The target is an HNH nuclease domain-containing protein, possibly a single domain of it: MEIWRVVTSNNNYLVSNLGKIRHKKKKKALVPVYDKDGYQTVKLYRNGKYKTVKVHRIVAFEFCKGYDETKEVDHINRIRNDNRAVNLQWLTHAQNNARKAEHGK

The starting binder is a nanobody, numbered sequentially along its chain: QVKLEESGGGLVQAGGSLRLSCAASGRTSGLDYMGWFRQTPGKERELVAAISWRNGYTHYADSVKGRFTISRDNAKSTVYLQMNSLKPEDTAVYYCAADNLKIKEEYWGPGTQVTVSS

Every structure and binding effect described here is computed, and none is measured.

Problem: The edit is aspartate 99 to glutamate, in the binder's CDR3 loop. Asp99 hydrogen-bonds to the backbone of the target's Met1. How is this mutant expected to bind relative to its parent sequence, the best design so far?

Solution: Binding is likely impaired, and the edit is dropped. The mutant has no reliable pose on the target. Glutamate keeps the charge, so its extra methylene may push the carboxylate out of position.

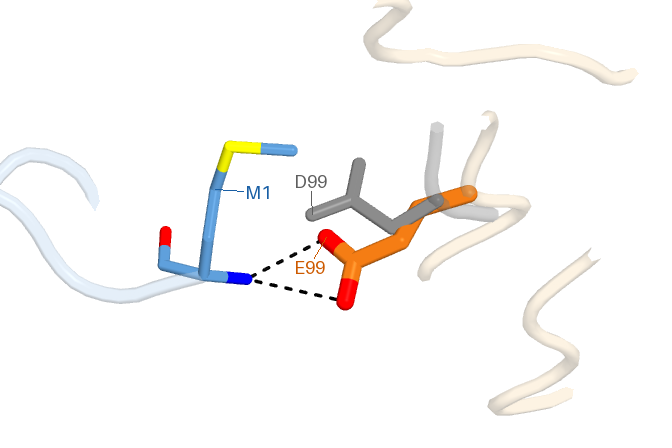
Aspartate 99 to glutamate, with the old side chain in gray, the new one in orange and the target's Met1 in blue. Only one of the repeated predictions is pictured each time, with dashes for its possible hydrogen bonds; the text goes by what most predictions agree on, which may be fewer bonds.

Problem: In CDR2, the binder's Tyr57 hydrogen-bonds to the target's Arg5 and rests against both Arg5 and Phe63. After changing tyrosine 57 to leucine, would you expect the binder to attach better?

Solution: Yes, it is predicted to attach far better, and this mutant becomes the parent sequence. Leu57 settles against the target's Phe63, Cys64 and Lys65, while the binder's His59 takes over the hydrogen bond to Arg5 and touches Arg5 and Phe63. A compact hydrophobic side chain seems to fit this patch while leaving room for its neighbor.

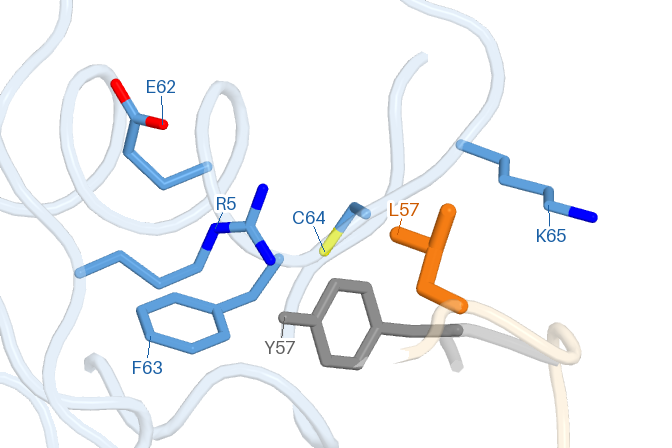
Tyrosine 57 to leucine, beside the target's Arg5, Phe63, Cys64 and Lys65.

Problem: The binder's Asp32, in CDR1, lies against the target's Val86. Does predicted binding survive the edit of aspartate 32 to tyrosine intact?

Solution: No, it is predicted to weaken sharply, so Asp32 stays. No dependable pose emerges to show why, though the ring may be too bulky for the space beside Val86.

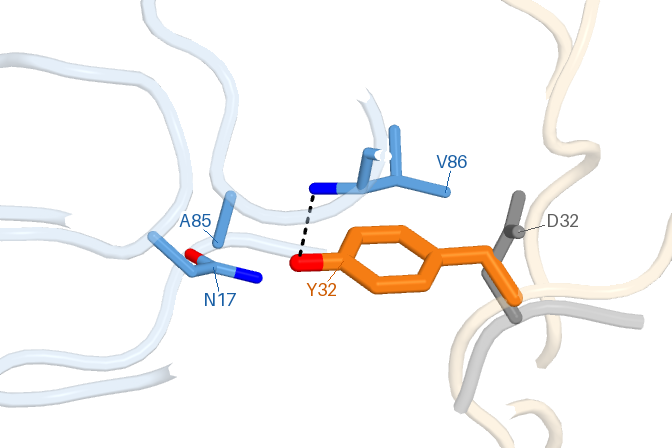
Aspartate 32 to tyrosine, near the target's Asn17, Ala85 and Val86.

Problem: This mutant changes leucine 57 to isoleucine and aspartate 99 to proline. Leu57 touches the target's Phe63, Cys64 and Lys65, and Asp99 bonds to its Met1 backbone. Does the pair raise, lower or preserve binding?

Solution: It greatly lowers computed binding, and neither edit is kept. The binder cannot be placed with confidence. Proline removes the carboxylate and constrains the loop, while isoleucine branches closer to the backbone than leucine; either or both could be responsible.

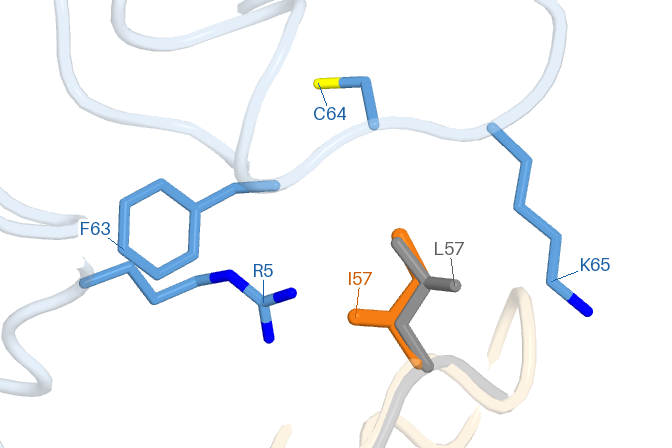
Leucine 57 to isoleucine, laid onto the pose of the parent sequence, with the target's Arg5, Phe63, Cys64 and Lys65.

Problem: The binder's Leu101, in CDR3, contacts the target's Leu18 and Val86, and its backbone hydrogen-bonds to Arg84. What is the expected outcome of leucine 101 to glutamine?

Solution: Binding is likely improved, and the edit is carried forward. Gln101 gives up Leu18 but keeps the Arg84 bond and the Val86 contact, and the binder's Tyr33 now also meets Val86. The site may be partly exposed to water, which would suit a polar amide.

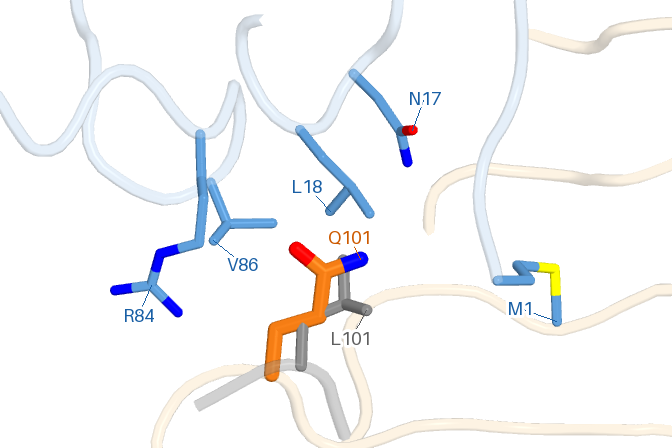
Leucine 101 to glutamine, among the target's Met1, Leu18, Arg84 and Val86.

Problem: In CDR1, the binder's Tyr33 nestles among the target's Met1, Ile3, Asn17 and Val86. Can you say whether tyrosine 33 to tryptophan makes the binder attach better?

Solution: No, it is modelled to attach much less well, and Tyr33 remains. Trp33 keeps Met1 and Ile3 but trades Asn17 and Val86 for Phe63. The binder's Leu57 shifts from the target's Lys65 to Arg5, its Ala50 loses Ile3, and its Gln101 gains a bond to the Met1 backbone. The larger ring appears to disturb the fit across the interface.

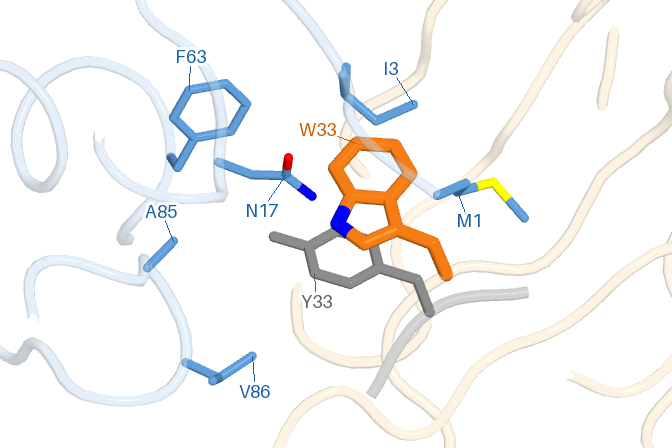
Tyrosine 33 to tryptophan, with the target's Met1, Ile3, Asn17, Phe63 and Val86.

Problem: The binder's Arg54, in CDR2, hydrogen-bonds to the backbone of the target's Ala85 and Leu88. Does binding come through arginine 54 to lysine intact?

Solution: Yes, predicted binding is about the same, and the parent sequence keeps Arg54. Lys54 makes no lasting contact with the target, so the arginine's bonds may add little overall, perhaps because water can satisfy the same groups.

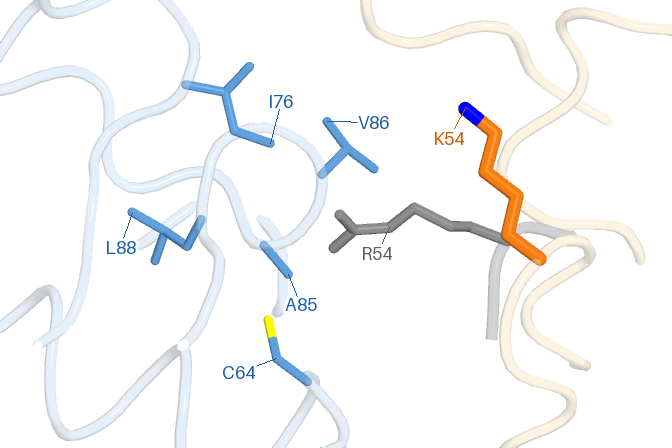
Arginine 54 to lysine, near the target's Cys64, Ile76, Ala85 and Leu88.

Problem: The binder's Gln101 touches the target's Val86 and bonds through its own backbone to Arg84. Does glutamine 101 to methionine raise, lower or preserve binding?

Solution: It lowers predicted binding by a wide margin, so Gln101 stays. Met101 keeps both interactions and adds the target's Leu18, so the contacts alone do not explain the loss. Leucine and methionine both reach Leu18 and both trail glutamine, suggesting that polarity matters more here than extra contact.

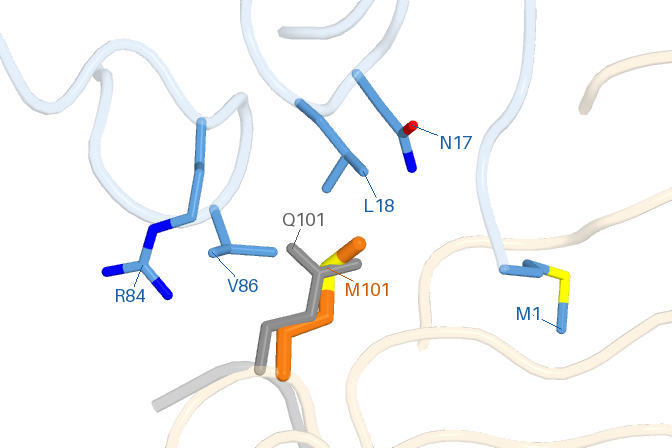
Glutamine 101 to methionine, among the target's Met1, Leu18, Arg84 and Val86.

Problem: The binder's Leu57 lies along the target's Phe63, Cys64 and Lys65. How should leucine 57 to glycine compare with the parent sequence?

Solution: Binding is likely impaired, and the edit is set aside. Gly57 only grazes Lys65. The binder's Asn55 loses its hydrogen bonds with Phe63 and Lys65, and its Ala50 leaves the target's Ile3. Leucine probably both covers the patch and steadies CDR2, which flexible glycine cannot do.

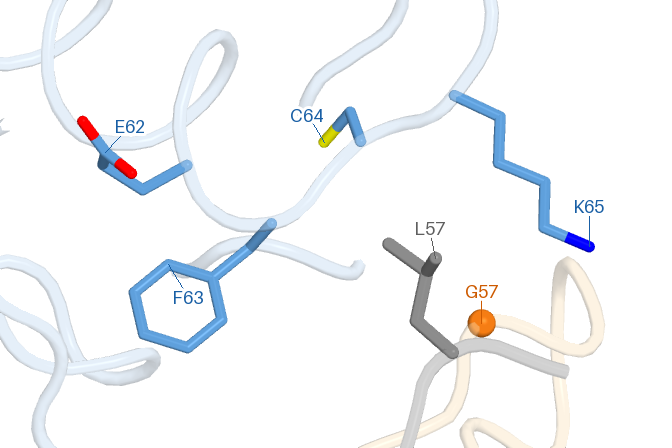
Leucine 57 to glycine, beside the target's Glu62, Phe63, Cys64 and Lys65.

Problem: The binder's Tyr33 spans the target's Met1, Ile3, Asn17 and Val86. Would you say the binder attaches better after tyrosine 33 to leucine?

Solution: No, it is expected to attach far less well, and tyrosine is retained. Leu33 reaches only Met1 and Ile3, and the binder's Ala50 loses Ile3. Both leucine and tryptophan forfeit Asn17 and Val86, so tyrosine's particular shape seems to be what bridges this surface.

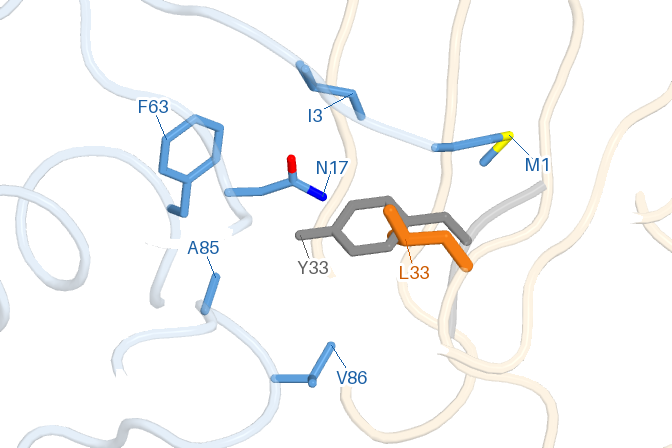
Tyrosine 33 to leucine, with the target's Met1, Ile3, Asn17 and Val86.

Problem: In CDR2, the binder's Asn55 hydrogen-bonds to the backbone of the target's Phe63. It also leans on Lys65 and bonds to it through its own backbone. Does binding survive asparagine 55 to leucine intact?

Solution: No, modelled binding weakens, and the edit is discarded. Leu55 touches only the target's Cys64, and both hydrogen bonds are gone. This stretch of target backbone probably needs a polar partner.

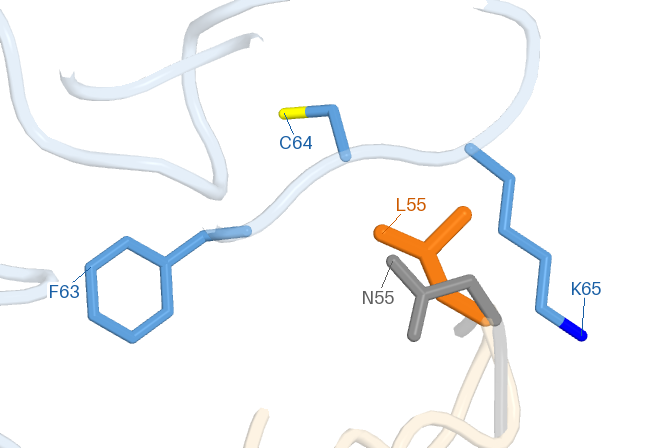
Asparagine 55 to leucine, beside the target's Phe63, Cys64 and Lys65.

Problem: The binder's Gly35, in CDR1, just brushes the target's Met1. Will glycine 35 to valine raise, lower or preserve binding?

Solution: It lowers computed binding, so Gly35 stays. Val35 makes fuller contact with Met1, but the binder's Tyr33 loses its own. The gap above glycine may be space that Met1 needs in order to lie against the tyrosine.

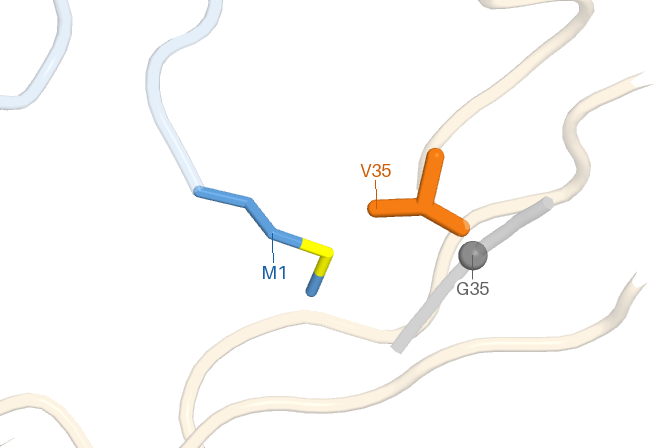
Glycine 35 to valine, next to the target's Met1.

Problem: This mutant combines aspartate 32 to asparagine with glycine 35 to glutamate. Asp32 rests on the target's Val86, and Gly35 lightly touches its Met1. What binding outcome do you expect?

Solution: Binding is likely much impaired, and both edits are dropped. There is no trustworthy pose to inspect. Crowding a charge against Met1 is a plausible cause, but its effect cannot be separated from removing the charge at position 32.

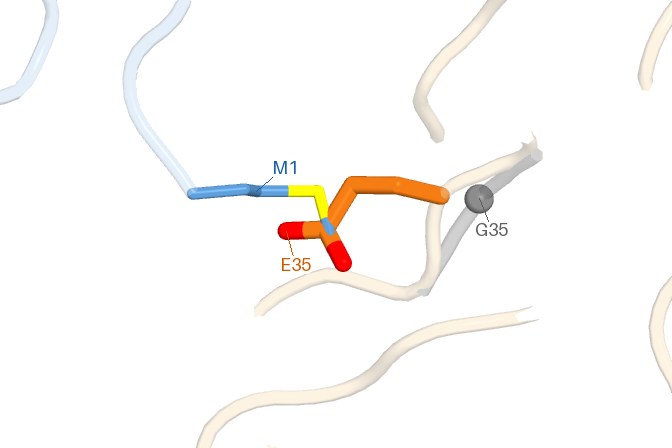
Glycine 35 to glutamate, laid onto the pose of the parent sequence, with the target's Met1.

Problem: The binder's Asp99 hydrogen-bonds to the target's Met1 backbone. Does the binder attach better after aspartate 99 to isoleucine?

Solution: No, it is predicted to attach much less well, and the parent sequence stands. The mutant's placement is uncertain. Isoleucine's side chain cannot form a hydrogen bond, which may leave the start of the target chain unanchored.

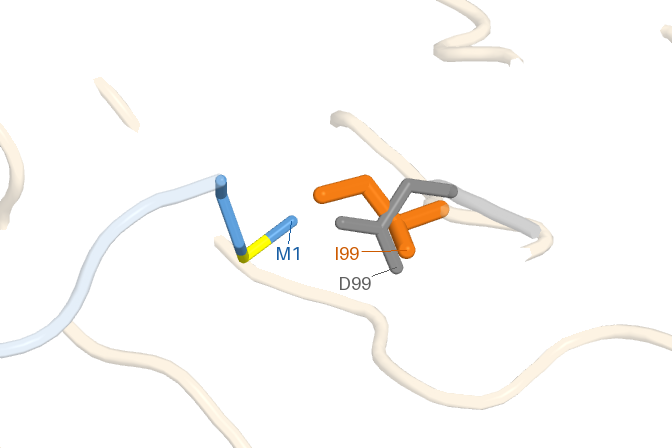
Aspartate 99 to isoleucine, overlaid on the pose of the parent sequence, with the target's Met1.

Problem: The binder's Gly35 has only glancing contact with the target's Met1. Is binding still intact after glycine 35 to leucine?

Solution: No, predicted binding weakens greatly, and glycine is kept. Leu35 meets the target's Met1 and Ile3. Met1 gains contacts with the binder's Ala97, Glu106 and Trp108 but parts from Tyr33, as it does with valine. The added bulk seems to displace Met1, and the new contacts do not compensate.

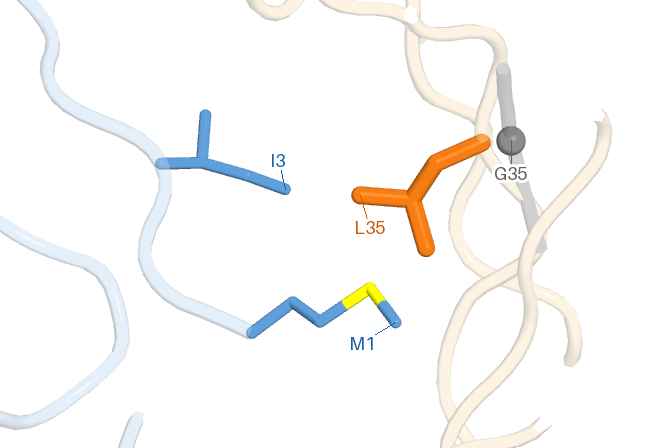
Glycine 35 to leucine, next to the target's Met1 and Ile3.

Problem: The edit of aspartate 99 to valine replaces the binder side chain that bonds to the target's Met1 backbone. Does it raise, lower or preserve binding?

Solution: It lowers expected binding steeply, and Asp99 remains. No convincing pose is found. Taken with glutamate and isoleucine, this suggests that the site needs both a carboxylate and aspartate's short reach.

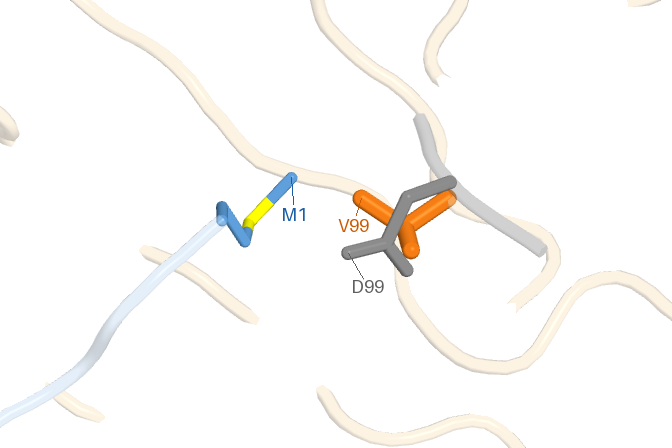
Aspartate 99 to valine, overlaid on the pose of the parent sequence, with the target's Met1.

Problem: This mutant changes asparagine 55 to aspartate and histidine 59 to tryptophan, both in CDR2. Asn55 hydrogen-bonds with the target's Phe63 and Lys65 and leans on Lys65. His59 touches the target's Ile3, Arg5 and Phe63 and bonds to Arg5. How is binding expected to compare with the parent sequence?

Solution: It is likely improved, and both edits are adopted. Asp55 lies against the target's Cys64 and Lys65 and bonds to the Lys65 backbone. Trp59 keeps Ile3, leaves Arg5 and Phe63, and bonds to the backbone of the target's Trp4. Elsewhere in the binder, the Arg54 backbone gains a bond to Lys65, Gln101 gains one to the Met1 backbone, and Leu57 loses Lys65. A negative charge near lysine may help, as may an indole bonding to backbone, but neither edit is tested alone.

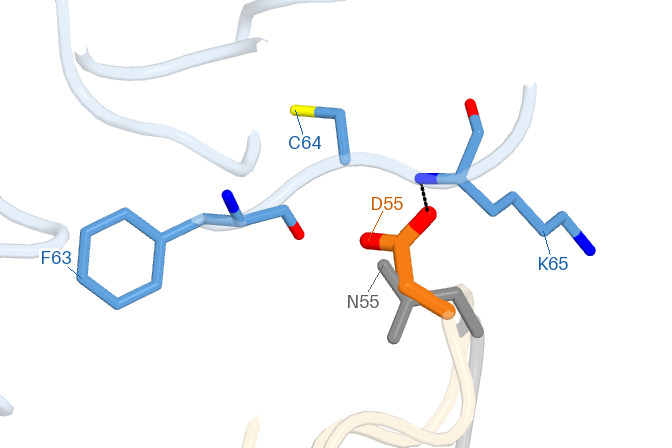
Asparagine 55 to aspartate, beside the target's Phe63, Cys64 and Lys65.

The best design overall carries asparagine 55 to aspartate, tyrosine 57 to leucine, histidine 59 to tryptophan and leucine 101 to glutamine. It has a confidently modelled interface and is predicted to bind far better than the starting nanobody.

Its sequence is: QVKLEESGGGLVQAGGSLRLSCAASGRTSGLDYMGWFRQTPGKERELVAAISWRDGLTWYADSVKGRFTISRDNAKSTVYLQMNSLKPEDTAVYYCAADNQKIKEEYWGPGTQVTVSS

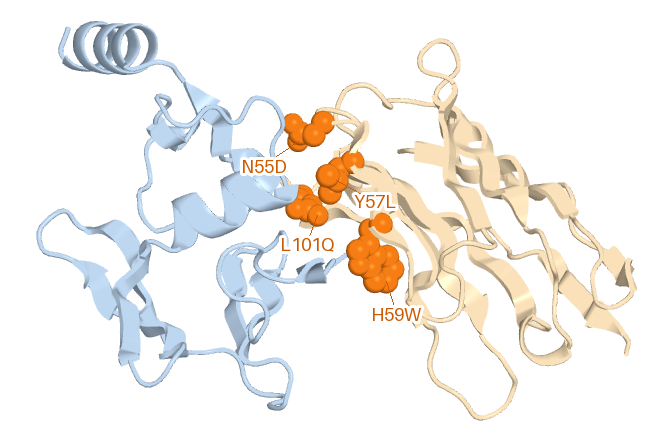
The whole final complex, with the target in pale blue, the binder in pale orange and the side chains that differ from the start as orange spheres.

Against this target, the predictions favor a binder that holds the start of the target chain without crowding it. The binder's Tyr33, Phe37 and Ala50 supply a surface for the target's Met1 and Ile3, Gly35 leaves room, and the short acidic Asp99 bonds to the Met1 backbone. Beside the target's Val86, they favor keeping Asp32 and placing polar glutamine at 101.

Along the target's Phe63 to Lys65, the predictions favor a medium-sized hydrophobic leucine at binder position 57 and a small hydrogen-bonding residue at 55, best as Asp55 paired with Trp59. Position 54 accepts arginine or lysine. They disfavor added bulk at 35, a large ring at 32, tyrosine or glycine at 57, every replacement tried for Tyr33 and Asp99, and hydrophobic side chains at 55 or 101, even where these bring new contacts.